# Fitting a minibinder to a bacterial transcriptional regulator

The starting design is a three-helix minibinder of 72 residues that lays its first helix across a transcriptional regulator from Pseudomonadota. All structures and binding effects here are computed, not measured, and may be mistaken.

The target, possibly one domain of the full protein: MNSNIRGACLQPAGPHFQRPSGDEVREVLHLAGFTAGQASRAVGLGAQGDRTVRRWISEESAIPYACWALLCEFAGLGCIWKSD

The starting design: SSPEEERMRRIARKLLEILLAQLERYRKGKMSKEEAEAVLADAKKVVEKNPKEKLAQETFEKVEAKFKAAMA

Predicted structure:
């Protein structure tokens, strides 16, 4: 298990899921080998999507579940939306 | 359409698939109404950003109608 990302962030949406912190989003980008711009493109954000990713990291905005799940897949953490 | 447009549509279909799979958890009693409403709102945003995905729009509309009826 990667100790920099809590297990509660690596499960399907629902009452037991905990939203990742900005540091956990940064760690997933690191594991995937993504810049903010590459992450933005990988999850289908449009123009200025790199700004949106930076806001997730700064915690100015909450990362949407599906974007988080897809980044986890790119990072090699598995398909968290079907882990149970 | 261009290869980049097809890539974006494929990503949108994947995001929608993830979100709609979560709504099935509500139907199985594994998700609260509030959590399901948030998932549905996110799915609507994906569909709205991808207007050329007619099958995704039709799928979303059917799921939304069933979900609204169940929540009434």
């Amino acid at each position: 298990m990667n100790s920099n990302i809590r297990g509660a962030c690596l499960q399907p949406a629902g009452p037991h899921f905990q939203r990742p912190s900005g540091d956990e989003v940064r760690e997933v980008l690191h594991l995937a080998g993504f810049t903010a711009g590459q992450a933005s493109r990988a999850v289908g954000l449009g123009a200025q999507g790199d700004r949106t990713v930076r806001r997730w990291i700064s915690e100015e905005s909450a990362i949407p579940y599906a974007c988080w799940a897809l980044l986890c897949e790119f990072a090699g953490l598995g398909c968290i939306w079907k882990s149970d | 359409s261009s290869p980049e447009e097809e890539r974006m549509r494929r990503i949108a279909r994947k995001l929608l698939e993830i979100l709609l799979a979560q709504l099935e958890r509500y139907r199985k009693g594994k998700m609260s109404k509030e959590e399901a409403e948030a998932v549905l709102a996110d799915a609507k945003k994906v569909v709205e950003k991808n207007p050329k995905e007619k099958l995704a729009q039709e799928t979303f509309e059917k799921v939304e109608a069933k979900f609204k009826a169940a929540m009434a």

Along the binder's helix 1, Ile11 rests on target Val43 and Gly44, while Leu15, Ile18 and Leu19 gather around target Ala66. The binder's Gln22 and Arg25 hydrogen-bond to a target loop at Ala13, and its Glu4, Lys14 and Arg25 form salt bridges with target Arg41, Glu73 and Asp84, respectively.

Each trial edits the best design so far, called the template, and is compared with it.

## Along helix 1

Does I11M favour binding or disfavour it? The prediction strongly disfavours it. Binder Met11 touches target Val43 and Gly44 just as isoleucine does, and binder Glu17 gains a salt bridge with target Lys82. These contacts do not explain the loss, though a flexible methionine may cost more to hold in place.

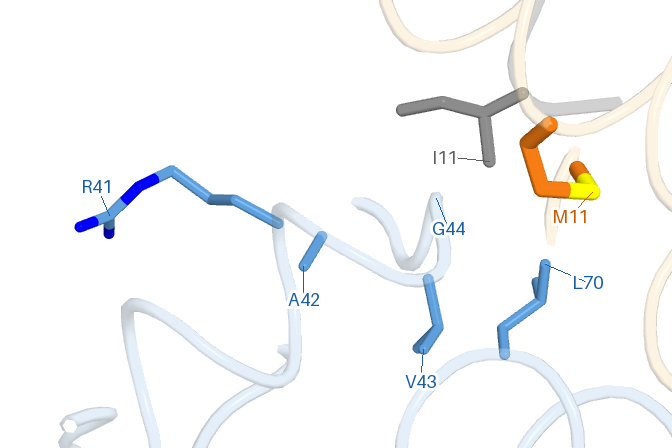
I11M near target Val43, Gly44 and Leu70, with the old side chain gray, the new one orange and target residues blue. Each close-up shows one of several predicted models, with close polar atoms joined by dashes; some don't hold up in repeat predictions, and the text doesn't count them.

How do I11W and E35Y together alter the interaction? It is predicted to be greatly diminished. In the template, Ile11 meets target Val43 and Gly44, and Glu35 on helix 2 meets target Gly14. With bulky rings at both positions, the binder cannot be placed reliably. Crowding is plausible, but either edit could be responsible.

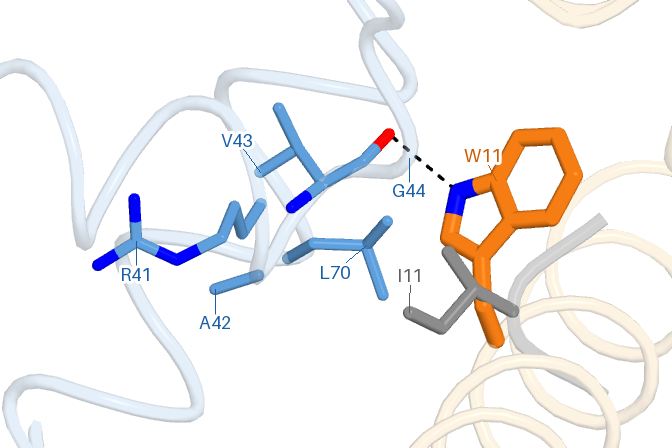
I11W beside target Arg41, Val43 and Gly44.

Does the K14Q and L19H variant weaken or strengthen the association? It weakens it in the model. Binder Gln14 trades lysine's salt bridge with target Glu73 for a hydrogen bond, and touches target Leu70 instead of Trp81. Binder His19 keeps leucine's contact with target Ala66, while binder Arg7 slips off target Arg41. The cost may lie in the lost charge pair or in a more polar side chain facing alanine.

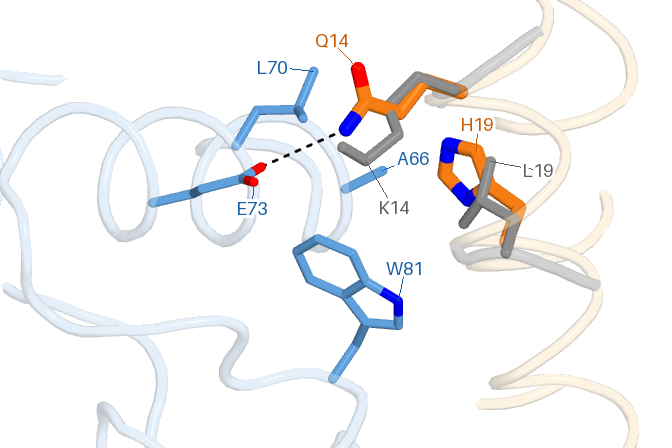
K14Q and L19H with target Ala66, Leu70, Glu73 and Trp81.

Would ordering I18A with L19R give me a better binder than I have now? No, a much worse one is expected. Binder Ile18 nestles among target Tyr65, Ala66, Ala69 and Trp81, and binder Leu19 also covers Ala66. The variant has no dependable bound arrangement. Alanine probably leaves a gap and arginine brings charge to a nonpolar surface, but their effects cannot be separated.

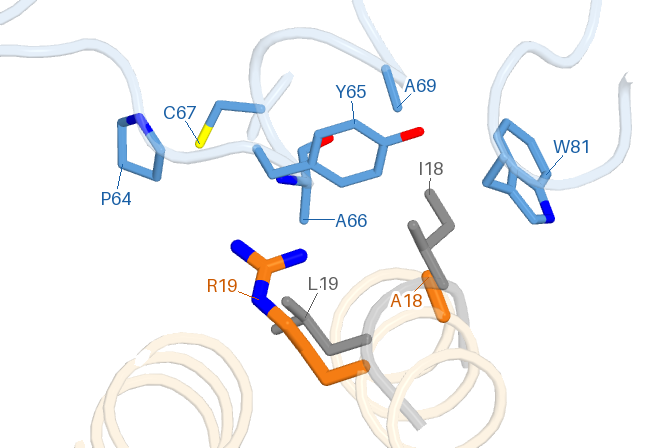
I18A and L19R laid onto the earlier design's pose, near target Tyr65, Ala66, Ala69 and Trp81.

## Around the target's Ala13 loop

Does M31L with T59I disrupt the association? Yes, it is predicted to suffer. Leu31, in a binder loop, touches target Ala13 as methionine does, and position 59 in helix 3 makes no lasting target contact either way. Elsewhere, binder Ile11 exchanges target Gly44 for Ala42, binder Arg7 stops resting on target Arg41, and binder Asp42 reaches target Arg19 and Pro64. This suggests a shift in seating, attributable to neither edit alone.

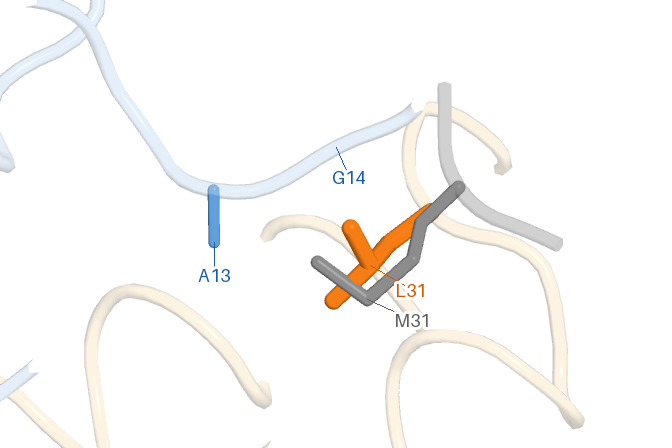
M31L next to target Ala13 and Gly14.

Does Q22Y favour binding or disfavour it? It heavily disfavours computed binding. Binder Tyr22, on helix 1, still lies against target Ala13 and Tyr65, but glutamine's hydrogen bonds to the backbone of target Ala13 and Trp81 are gone. The site appears to need an amide that can pair with backbone groups, a job the ring does not take over.

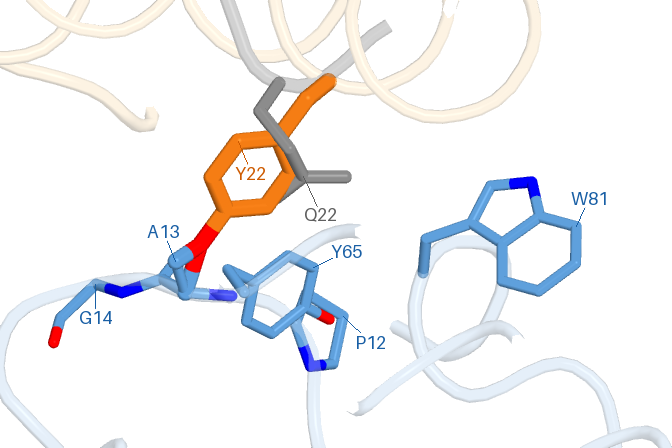
Q22Y among target Ala13, Tyr65 and Trp81.

## Along helix 2

How does A36L alter the interaction? The predicted interaction is enhanced, and A36L joins the template. Neither alanine nor leucine at binder position 36 stays in touch with the target. New contacts appear elsewhere: binder Glu17 forms a salt bridge with target Lys82, and binder Asp42 and Asn50 meet target Pro64 and Leu45, respectively. Leucine may act indirectly, by adjusting how the binder's helices sit together.

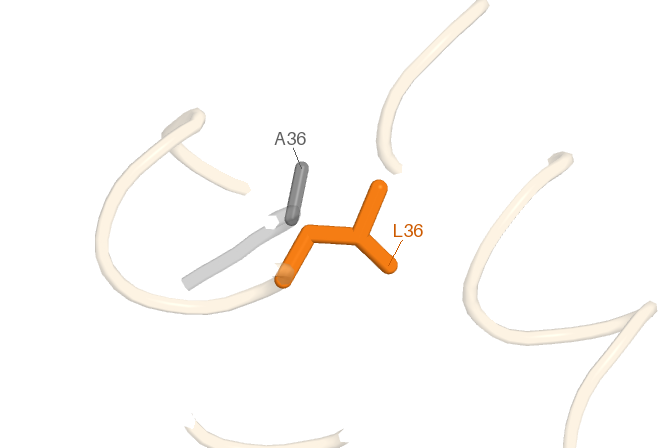
A36L, with no target residue near enough to be drawn.

Does D42W weaken or strengthen the association? It weakens it sharply in the model. Binder Asp42 touches target Pro64 and forms a salt bridge with target Arg19. Tryptophan spreads across target Val43, Leu45, Trp56, Pro64 and Cys67, but gives up the bridge, while binder Glu35 and Asn50 lose target Pro15 and Leu45, respectively. The wider footprint apparently fails to repay the lost charge pair and disturbed neighbours.

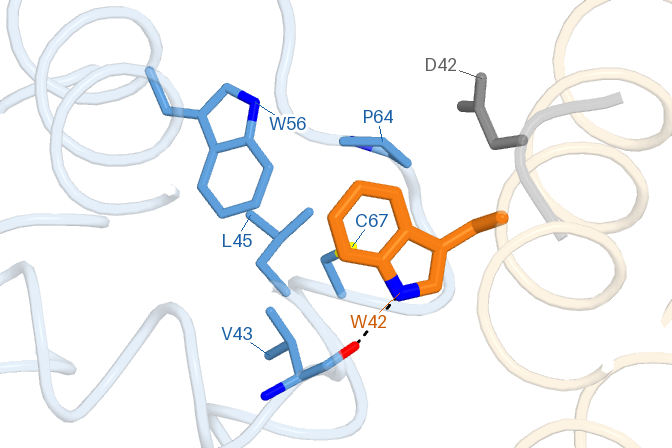
D42W with the old binder laid onto the new pose, beside target Val43, Leu45, Trp56, Pro64 and Cys67.

## The nonpolar face of helix 1

Would ordering I18V give me a better binder? No, a worse one is predicted. Binder Val18 keeps isoleucine's contacts with target Tyr65, Ala66, Ala69 and Trp81, but falls short of target Leu70, which Ile18 reaches in this template. Being one carbon smaller, valine probably underfills the pocket.

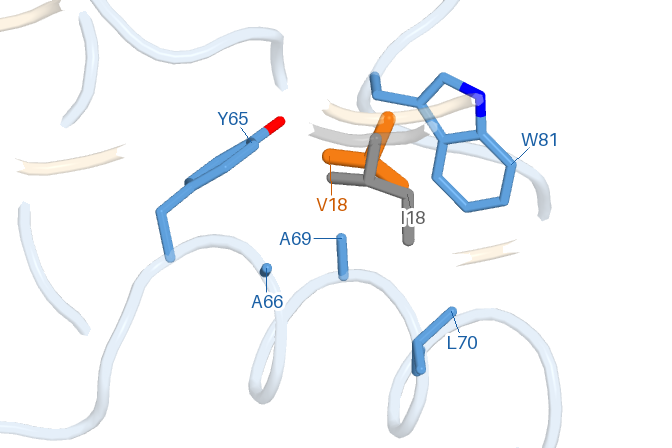
I18V among target Tyr65, Ala66, Ala69, Leu70 and Trp81.

Does I18F disrupt the association? Yes, the modelled association is severely disrupted. Where binder Ile18 fits between target Tyr65, Leu70 and Trp81, phenylalanine yields no trustworthy placement. Both side chains are hydrophobic, so the likely trouble is the size and flat shape of the ring.

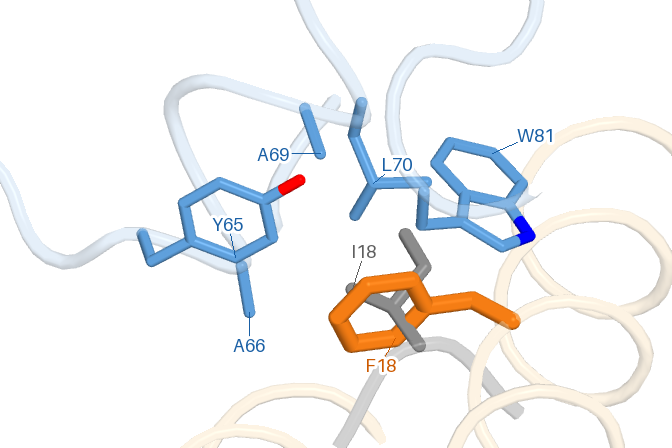
I18F with target Tyr65, Ala66, Leu70 and Trp81.

Do L15V and M31V together favour binding or disfavour it? They are predicted to disfavour it strongly. Binder Leu15 rests on target Ala66 and Leu70, and binder Met31 on target Ala13, whereas the valines only graze these partners. Binder Gln22 gains a hydrogen bond to the backbone of target Trp81, without rescuing the result. Shorter reach at either position could be the cause, as could valine's poorer fit to a helix at position 15.

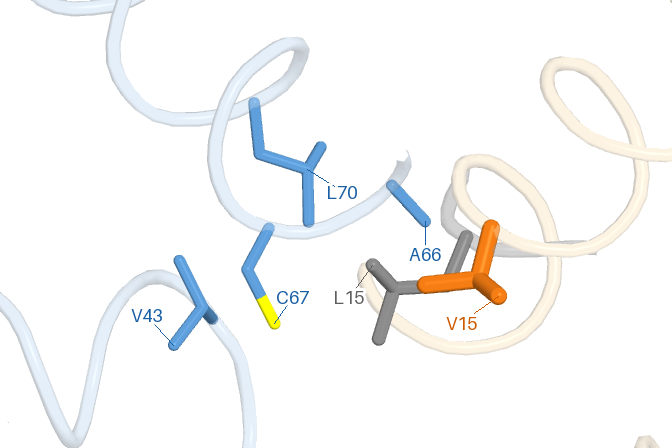
L15V near target Val43, Ala66, Cys67 and Leu70.

How does I11Y alter the interaction? It is enhanced in the prediction, and I11Y is carried forward with A36L. The template's Ile11 touches target Ala42 and Val43. Tyrosine covers target Val43, Gly44 and Leu70 and hydrogen-bonds to the Val43 backbone. Binder Met31 and Asn50 pick up target Gly14 and Gly46, while binder Met8 and Leu15 give up target Gly44 and Leu70, each respectively. A rigid ring with a polar tip may suit this mix of nonpolar surface and exposed backbone in a way that methionine does not.

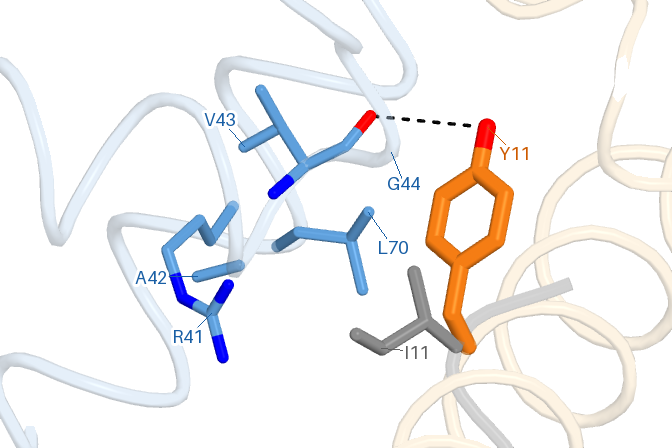
I11Y beside target Ala42, Val43, Gly44 and Leu70.

## Outside the contact surface

Does the A38K and E53N variant weaken or strengthen the association? It strengthens it in the model, and both edits enter the template. Neither binder position, 38 in helix 2 or 53 in a loop, holds a target contact before or after. Binder Val46 gains target Gly44, while binder Arg7 and Tyr11 lose hydrogen bonds to the backbone of target Arg41 and Val43, respectively. The contacts leave the gain unexplained, and neither edit can claim it alone. They do suggest that the tyrosine's hydrogen bond is dispensable.

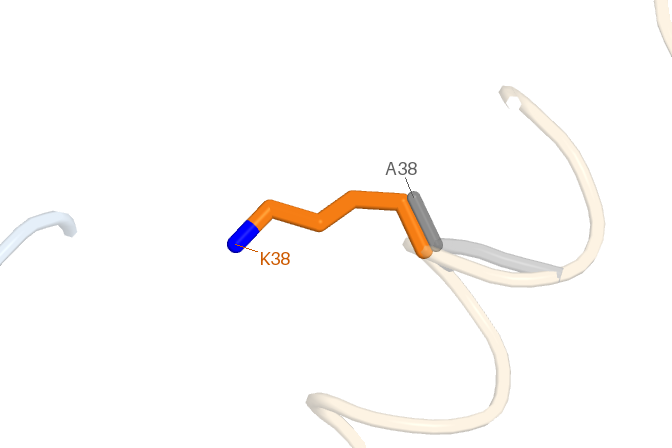
A38K, with no target residue within drawing distance.

Would ordering V63A give me a better binder? No, a roughly equivalent one is expected, so the template keeps Val63. This position in helix 3 has no persistent target contact with either side chain, which is consistent with the neutral result.

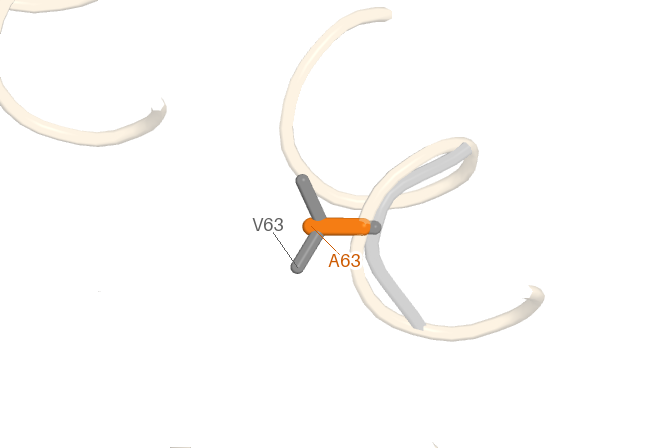
V63A, with no target residue close enough to show.

## The middle of helix 1

Does I18W disrupt the association? Yes, the predicted disruption is large. The template's Ile18 sits against target Tyr65, Ala66, Leu70 and Trp81, and with tryptophan no credible complex emerges. Taken with valine and phenylalanine, this points to a pocket with little tolerance for either less or more bulk.

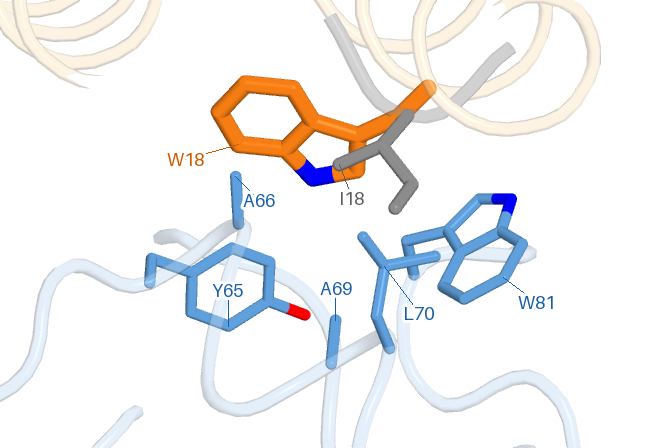
I18W among target Tyr65, Ala66, Leu70 and Trp81.

Do Y11W and L15R together favour binding or disfavour it? They greatly disfavour modelled binding. In the template, Tyr11 covers target Val43, Gly44 and Leu70, and Leu15 just brushes target Ala66. The variant's position is too uncertain to read contacts from. Tryptophan may be too broad, or arginine poorly suited to nonpolar surroundings. Since Trp11 is only tried alongside other edits, its own effect is unresolved.

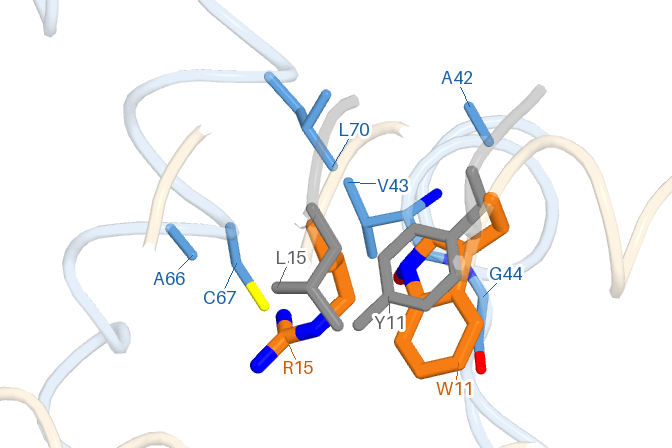
Y11W and L15R near target Val43, Gly44, Ala66 and Leu70.

## The rim of the interface

How does E35H alter the interaction? It leaves the predicted interaction about the same, and the template keeps Glu35. Glutamate lies against target Gly14 and Pro15, and histidine against Ala13 and Gly14. With no salt bridge at stake, one contact along this loop seems as good as another.

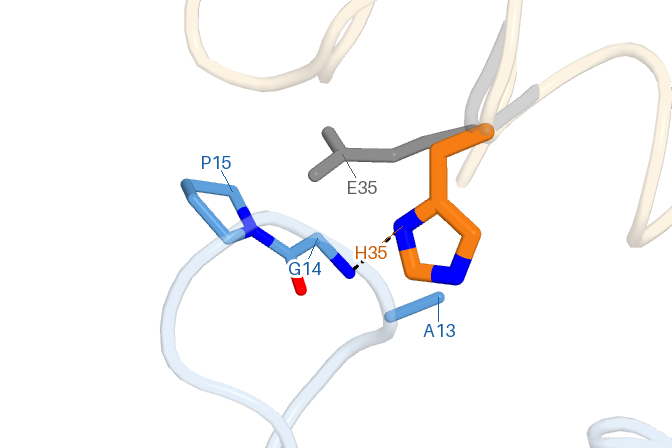
E35H beside target Ala13, Gly14 and Pro15.

Does A21Y weaken or strengthen the association? In the model it seems to do neither, and the edit is not kept. Binder Ala21, on helix 1, scarcely reaches target Trp81, whereas tyrosine leans on both Trp81 and Lys82. Next door, binder Gln22 gains a hydrogen bond to the backbone of target Trp81 but loses contact with target Tyr65. The gains and the loss may cancel.

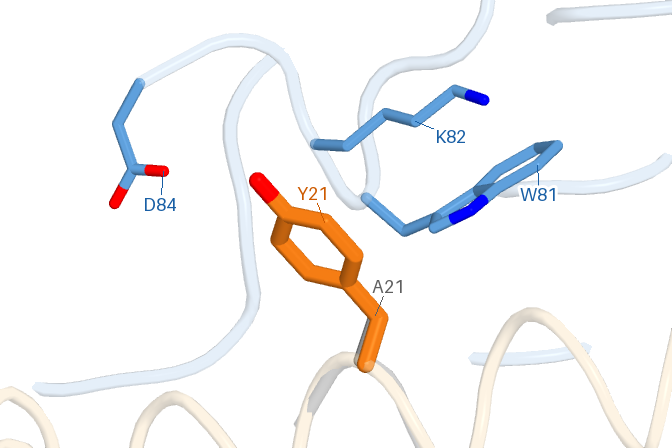
A21Y with target Trp81, Lys82 and Asp84.

## The whole interface

The best design carries I11Y, A36L, A38K and E53N. It is predicted to bind far better than the starting design, and its interface is modelled with confidence.

Its sequence: SSPEEERMRRYARKLLEILLAQLERYRKGKMSKEELEKVLADAKKVVEKNPKNKLAQETFEKVEAKFKAAMA

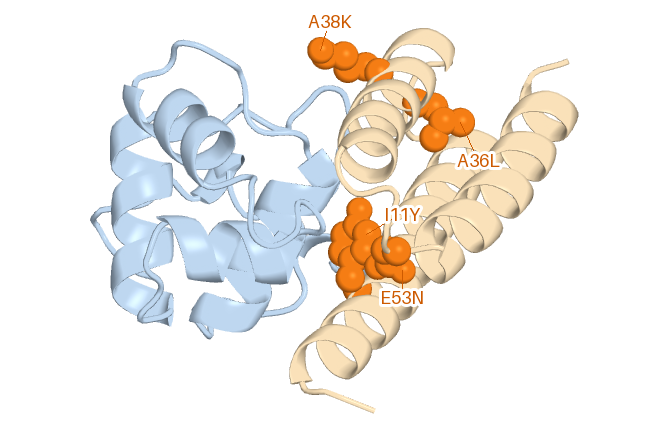
The whole final complex, with the target pale blue, the binder pale orange and side chains that differ from the start as orange spheres.

The predictions favour a binder anchored by helix 1. Position 18 does best with isoleucine, a medium-sized, branched side chain that fits among target Tyr65, Ala66, Leu70 and Trp81. Position 11 does best with tyrosine, lying over target Val43, Gly44 and Leu70. Polar contacts flank this core: the binder's positive Lys14 pairs with target Glu73, and its Gln22 amide bonds to the backbone of target Ala13. Binder Arg25, never edited, reaches the same backbone and pairs with target Asp84.

Beyond helix 1, binder Met31 and Glu35 rest on the target's Ala13 to Pro15 loop, while binder Asp42, Val46, Lys49 and Asn50 line the patch around target Leu45 and Pro64. The predictions prefer small, charged aspartate to tryptophan at position 42. They also favour Leu36 and the pairing of Lys38 with Asn53, so positions without direct target contact deserve attention.

They argue against shrinking or enlarging binder Ile18, and against methionine at position 11 or tyrosine at 22. Less certainly, because the evidence comes from paired edits, they discourage replacing Lys14, Leu15, Leu19 or Met31. Extra contact alone is no guide: the predictions favour side chains that match the space available and preserve the polar pairings at the heart of the site.